A cysteine flanked by valine and glycine marks this site on small ribosomal subunit protein uS10. Beside its strand runs a largely nonpolar loop, and arginines and a lysine border the patch. The binder is a helical miniprotein of 91 residues.

Target sequence: MSNQRIRIRLKSFDHRLIDQSSQEIVETAKRTGAQVCGPIPMPTRIERFNVLTSPHVNKDARDQYEIRTYKRLIDIVQPTDKTVDALMKLDLAAGVDVQIALG

Starting binder: SDEDLAAVLEGLLKQLGKGKSLKVVESVLREIIKDAEDDPVMAENLRIMLEVIRAHIGPYYDPKEGKYRITPEVTQRMKDIHFNEIERRSQ

All structures and changes in binding here come from computation, not measurement. Each step mutates the incumbent, the best design so far. Mutated positions are the binder's, and the residues they touch are the target's.

Step 1. D4 rests on P43 and hydrogen-bonds to the T44 backbone, while S27 bonds to R5 and R7. What follows from D to E at position 4 and S to T at position 27?

Result: The pair is expected to hurt greatly. E4 holds T44 but leaves P43, T27 loses the arginine bonds, and binder residues A7 and E31 lose packing. Even similar side chains may misplace short polar contacts.

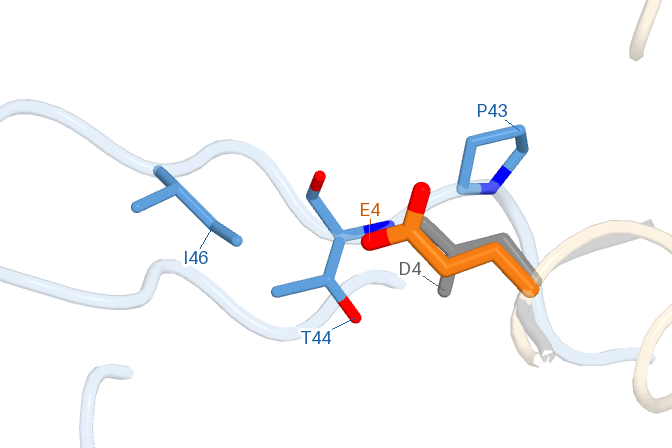
D to E at position 4, with the old side chain gray, the new one orange and target P43, T44 and I46 blue. These views use one predicted model apiece and draw its polar contacts as dashes; the text counts only contacts that most of the models share.

Step 2. L12 lies against I40, and L46 grazes P43. How do L to F at position 12 and L to A at position 46 fare?

Result: They are expected to hurt badly, and no reliable pose emerges. The ring might crowd I40, or alanine might hollow the binder's core.

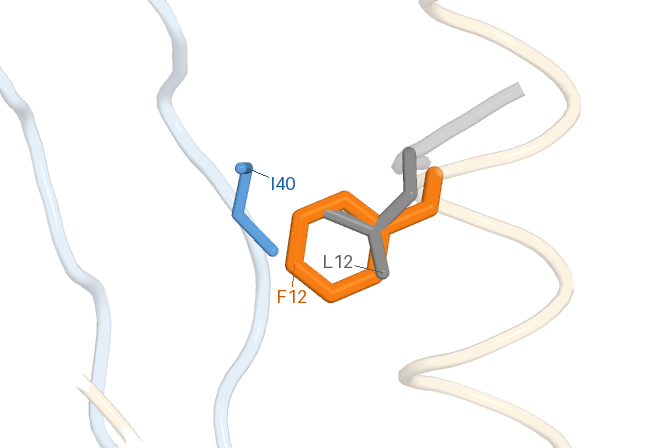
L to F at position 12, beside target I40.

Step 3. G11 skims I40, while Q15 lies on C37 and I40 and bonds to the G38 backbone. What about G to A at position 11 with Q to S at position 15?

Result: This is expected to hurt. A11 meets I40, but S15 makes only faint contact, and binder residues A7 and L12 lose packing. Serine seems too short to replace glutamine.

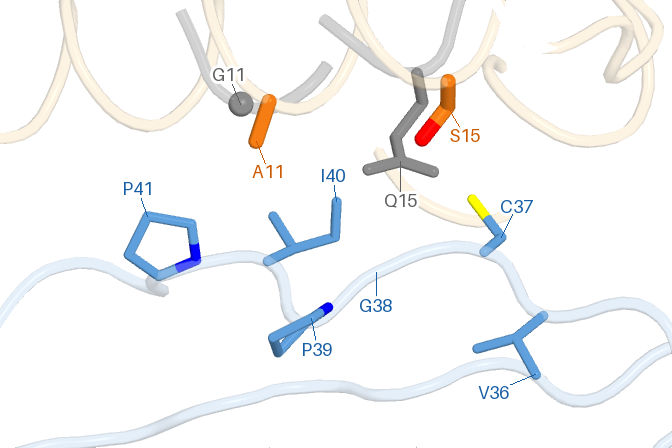
G to A at position 11 and Q to S at position 15, near target C37, G38 and I40.

Step 4. D4 contacts P43 and T44, and Q15 spans C37, G38 and I40. What if D to E at position 4 joins Q to S at position 15?

Result: Together they are expected to hurt severely. E4 bonds to T44 but leaves P43, and S15 keeps only C37. Both ends of the first helix probably sit less snugly.

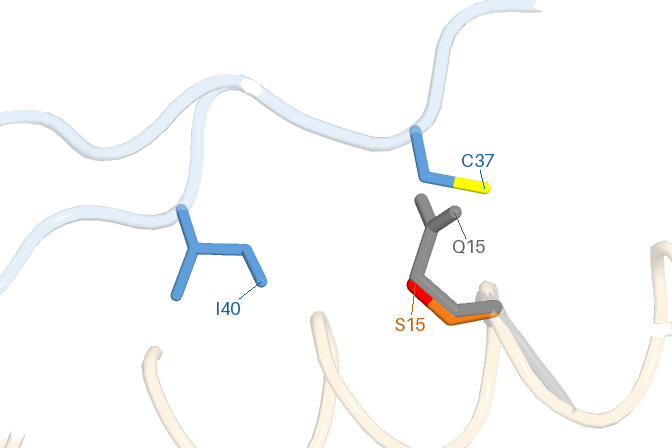
Q to S at position 15 near target C37 and I40, with the old binder overlaid on the new pose.

Step 5. D4 holds P43 and T44, and G11 hardly reaches I40. What comes of D to A at position 4 and G to K at position 11?

Result: The mutations are expected to hurt greatly, leaving the binder's placement uncertain. Alanine lacks a hydrogen-bonding side chain, and lysine may not fit beside I40.

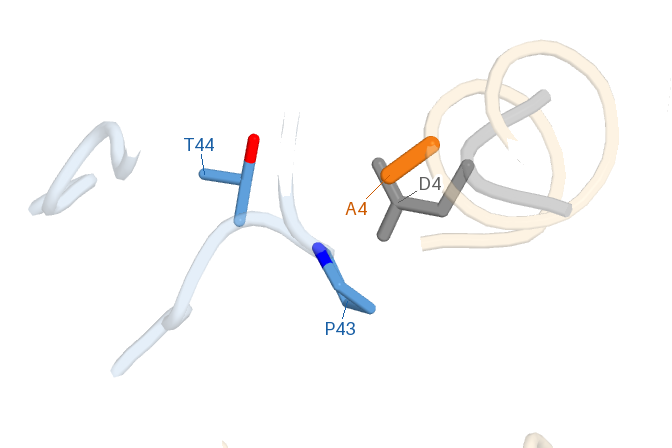
D to A at position 4, by target P43 and T44.

Step 6. Neither K18 nor A36 touches the target consistently. What is the effect of K to E at position 18 and A to E at position 36?

Result: The pair is expected to help, and both enter the incumbent. E36 lies on P43 and forms a salt bridge with K71, while E18 makes no lasting contact. Added negative charge plausibly suits this basic surface, though neither mutation is tested alone.

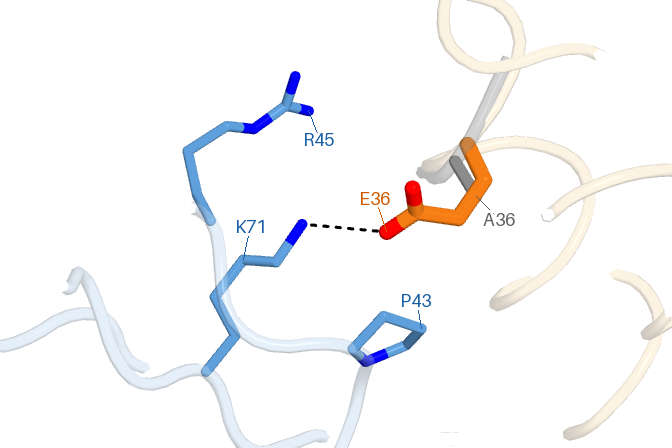
A to E at position 36, with target P43, R45 and K71.

Step 7. In the incumbent, V8 touches P43 and I32 touches target M42. How about V to F at position 8 and I to M at position 32?

Result: This is expected to hurt badly, with no dependable pose. The ring may be too bulky for the space beside the target's loop.

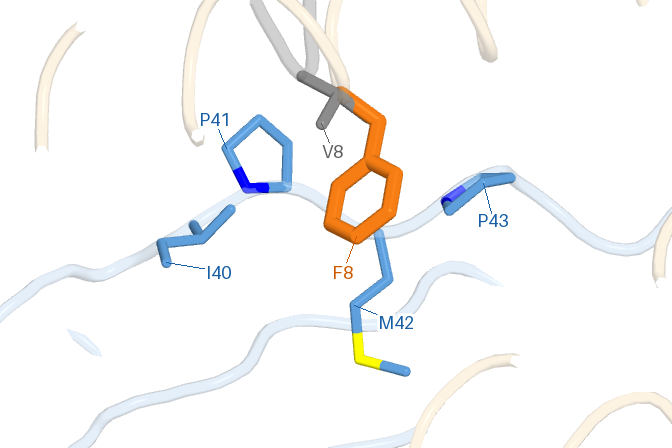
V to F at position 8, along target I40 through P43.

Step 8. Q15 contacts C37, G38 and I40, and S27 bonds to R5 and R7. What happens with Q to R at position 15 and S to M at position 27?

Result: These are expected to hurt heavily, and the complex cannot be placed with confidence. Arginine may clash with this basic surface, while methionine gives up serine's hydroxyl.

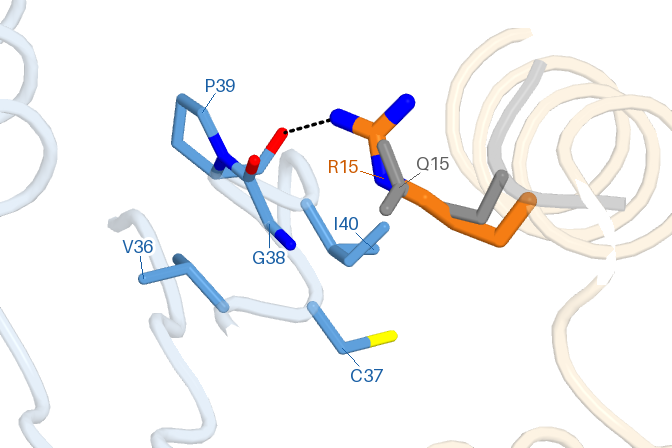
Q to R at position 15, near target C37, G38 and I40.

Step 9. D4 engages P43 and T44, while D38 now has no stable partner. Where do D to H at position 4 and D to W at position 38 lead?

Result: They are expected to hurt greatly. No trustworthy pose shows why, but replacing two acids with rings may weaken attraction to the target.

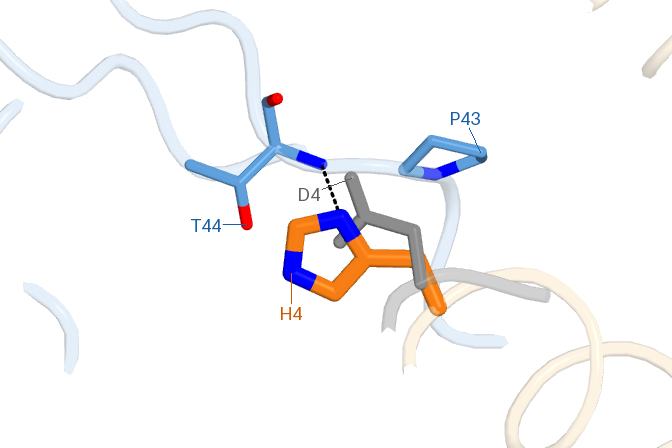
D to H at position 4, beside target P43 and T44.

Step 10. V8 touches P43, while E31 pairs with R7 and R9 and lies on L73. What do V to Q at position 8 and E to V at position 31 do?

Result: The combination is expected to hurt severely. Q8 gains a bond to the P41 backbone, but V31 keeps only R7 and L73 packing, and binder D35 loses its K71 bridge. Lost salt bridges or a buried polar amide could be responsible.

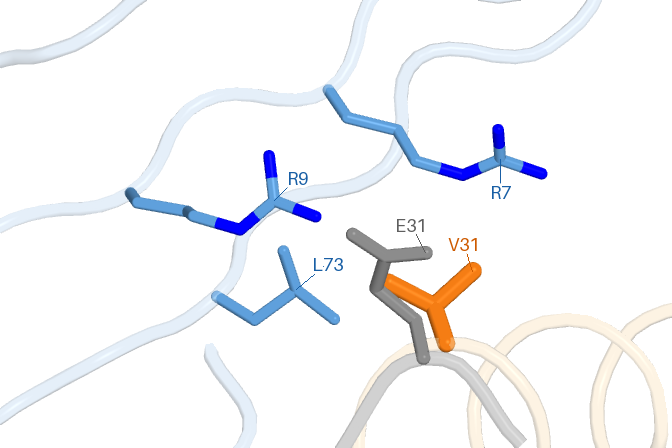
E to V at position 31, with target R7, R9 and L73.

Step 11. A7 rests on P41, while K20 touches C37 and bonds to the V36 backbone. What about A to R at position 7 and K to R at position 20?

Result: Little change is expected, so the incumbent stays. Both arginines preserve the packing, and R20 bonds to Q35 instead of V36, apparently an even trade.

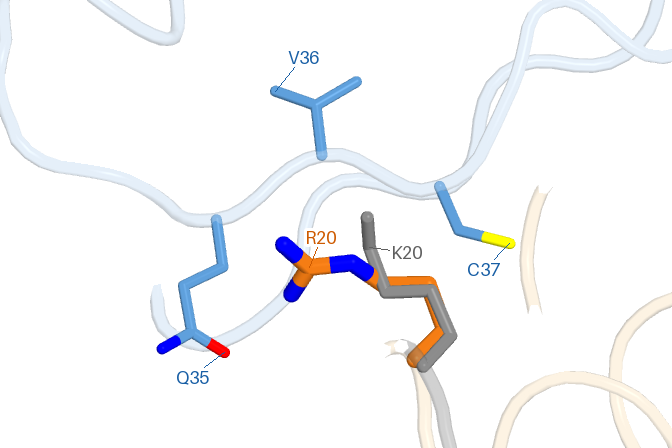
K to R at position 20, near target Q35, V36 and C37.

Step 12. D35 and E36 both bridge to K71, touching target M42 and P43 respectively. How do D to S at position 35 and E to L at position 36 fare?

Result: They are expected to hurt. L36 retains P43, but S35 only brushes target M42. Losing both partners of K71 is a likely cost.

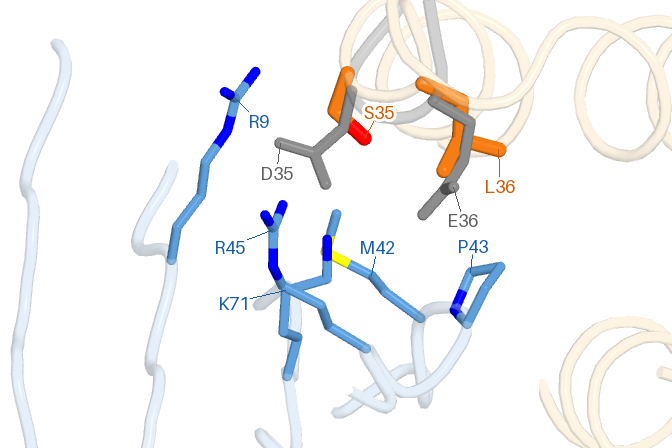
D to S at position 35 and E to L at position 36, by target M42, P43 and K71.

Step 13. Q15 contacts C37, G38 and I40, and E36 contacts P43 and K71. What follows from Q to H at position 15 and E to Q at position 36?

Result: This is expected to hurt greatly. H15 keeps glutamine's contacts, Q36 loses the K71 bridge, and binder K20 leaves C37. These modest shifts do not fully explain so large a drop.

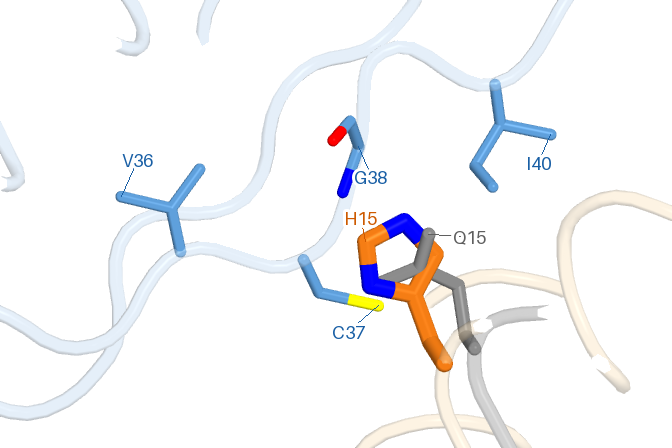
Q to H at position 15, beside target C37, G38 and I40.

Step 14. K20 contacts V36 and C37, and V28 lies against C37 and D75. What comes of K to I at position 20 and V to I at position 28?

Result: The mutations are expected to help, and both carry forward. I20 covers Q35 and C37, I28 keeps valine's partners, and binder V24 reaches V77. More nonpolar cover around the cysteine may outweigh the lost backbone bond.

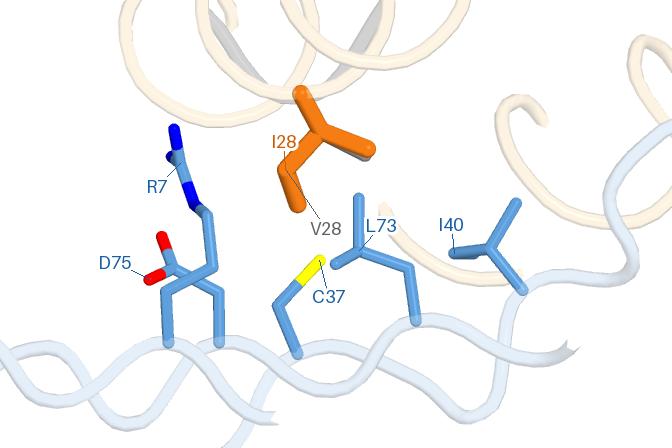
V to I at position 28, among target C37, I40, L73 and D75.

Step 15. G11 grazes I40, and S27 bonds to R7. What happens with G to A at position 11 and S to D at position 27?

Result: The pair is expected to be neutral and is not kept. A11 meets I40 and P41, and D27 bridges to R5. Losing the R7 bond and some packing by binder A7 and Q15 perhaps cancels those gains.

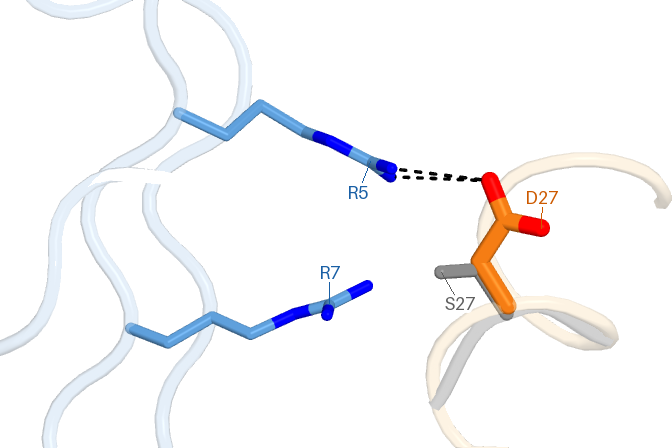
S to D at position 27, with target R5 and R7.

Step 16. G11 skims I40, while E31 bridges to R7 and R9 and touches L73. How about G to A at position 11 with E to Y at position 31?

Result: This is expected to help and becomes the incumbent. A11 sits on I40 and P41, while Y31 gives up the salt bridges and spreads across target R7, R9, M42 and L73. Broader packing from either mutation could explain the gain.

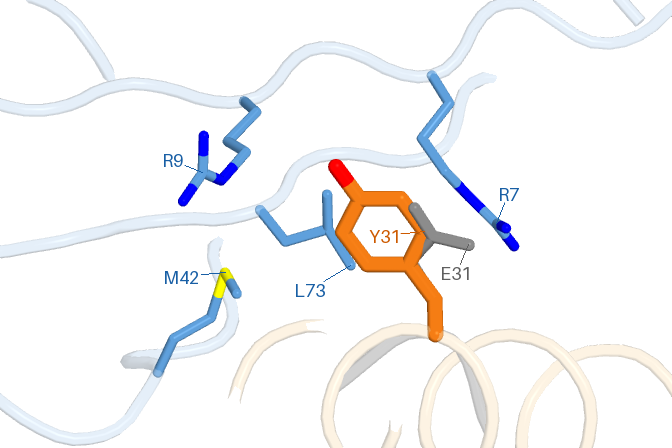
E to Y at position 31, against target R7, R9, M42 and L73.

Step 17. I32 touches target M42, and E36 contacts P43 and K71. What do I to M at position 32 and E to A at position 36 do?

Result: No real difference is expected, and the incumbent stands. A36 loses both contacts, while M32 adds I40. Extra packing may compensate, or binder D35 may suffice for K71.

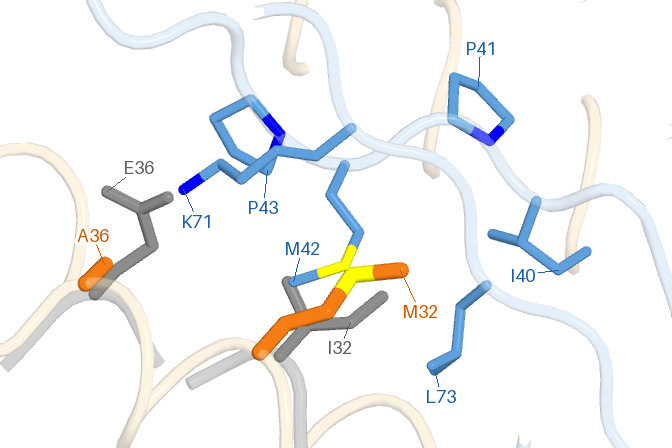
I to M at position 32 and E to A at position 36, near target I40, M42, P43 and K71.

Step 18. I28 touches C37 and D75, and Y31 covers target R7, R9, M42 and L73. Where do I to V at position 28 and Y to E at position 31 lead?

Result: Predicted binding stays about level, and neither is adopted. V28 keeps both partners, and E31 trades target M42 for the arginine bridges. This hints that binder A11 and I20 contribute to the earlier gains.

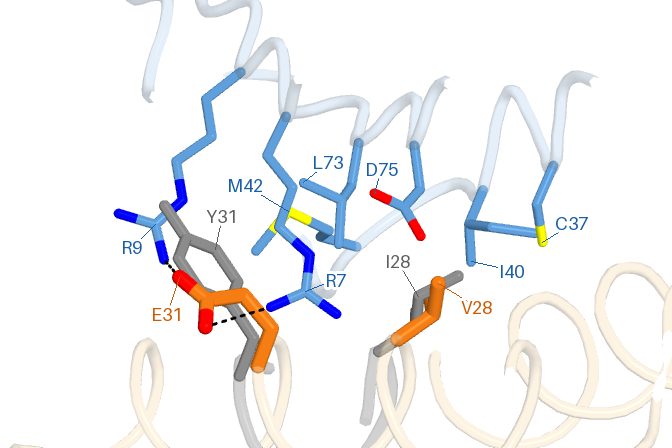
I to V at position 28 and Y to E at position 31, with target R7, R9, C37 and D75.

Step 19. I28 lies on C37 and D75, and E36 engages P43 and K71. What is the effect of I to V at position 28 and E to Q at position 36?

Result: They are expected neither to help nor to hurt, so the incumbent remains. V28 keeps only D75 and Q36 only P43, suggesting that the lost contacts are dispensable here.

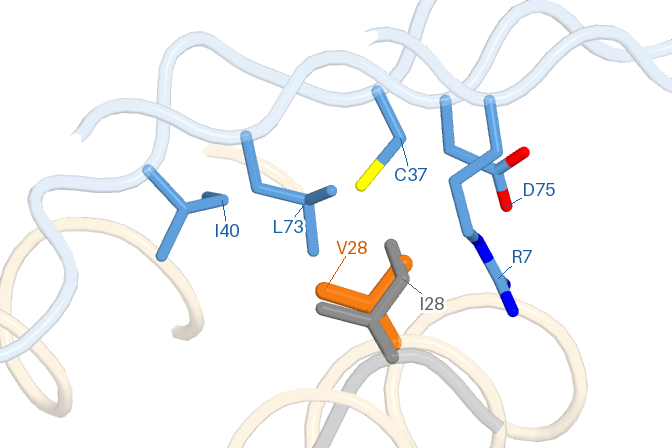
I to V at position 28, near target C37 and D75.

The best design comes from step 16 and is predicted to bind far better than the start, with a confidently modelled interface. It carries A11, E18, I20, I28, Y31 and E36.

Final binder: SDEDLAAVLEALLKQLGEGISLKVVESILRYIIKDEEDDPVMAENLRIMLEVIRAHIGPYYDPKEGKYRITPEVTQRMKDIHFNEIERRSQ

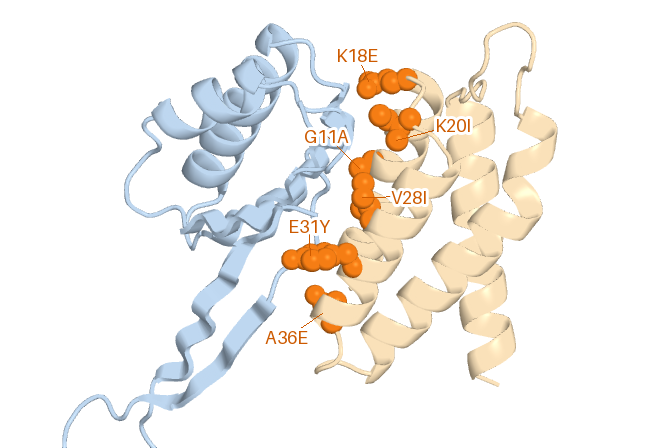
The final complex, with the target pale blue, the binder pale orange and side chains that differ from the start as orange spheres.

The predictions favor a nonpolar center with polar anchors around it. Binder I20, V24 and isoleucine or valine at position 28 surround target C37. A small A11 and an aliphatic L12 cover target I40, and binder I32 meets target M42. Among the anchors, binder D4 and Q15 bond to the backbones of target T44 and G38, and binder S27 bonds to target R7. Position 31 accepts tyrosine or glutamate, both long enough to reach target R7 and R9. Acids at positions 35, 36 and 38 complement target R9, K71 and R45, although the one at 36 appears replaceable.

The predictions argue against replacing binder D4 or Q15, putting phenylalanine at position 8 or 12, or removing both acids that face target K71. Because every mutation is tested with a partner, these preferences remain inferences.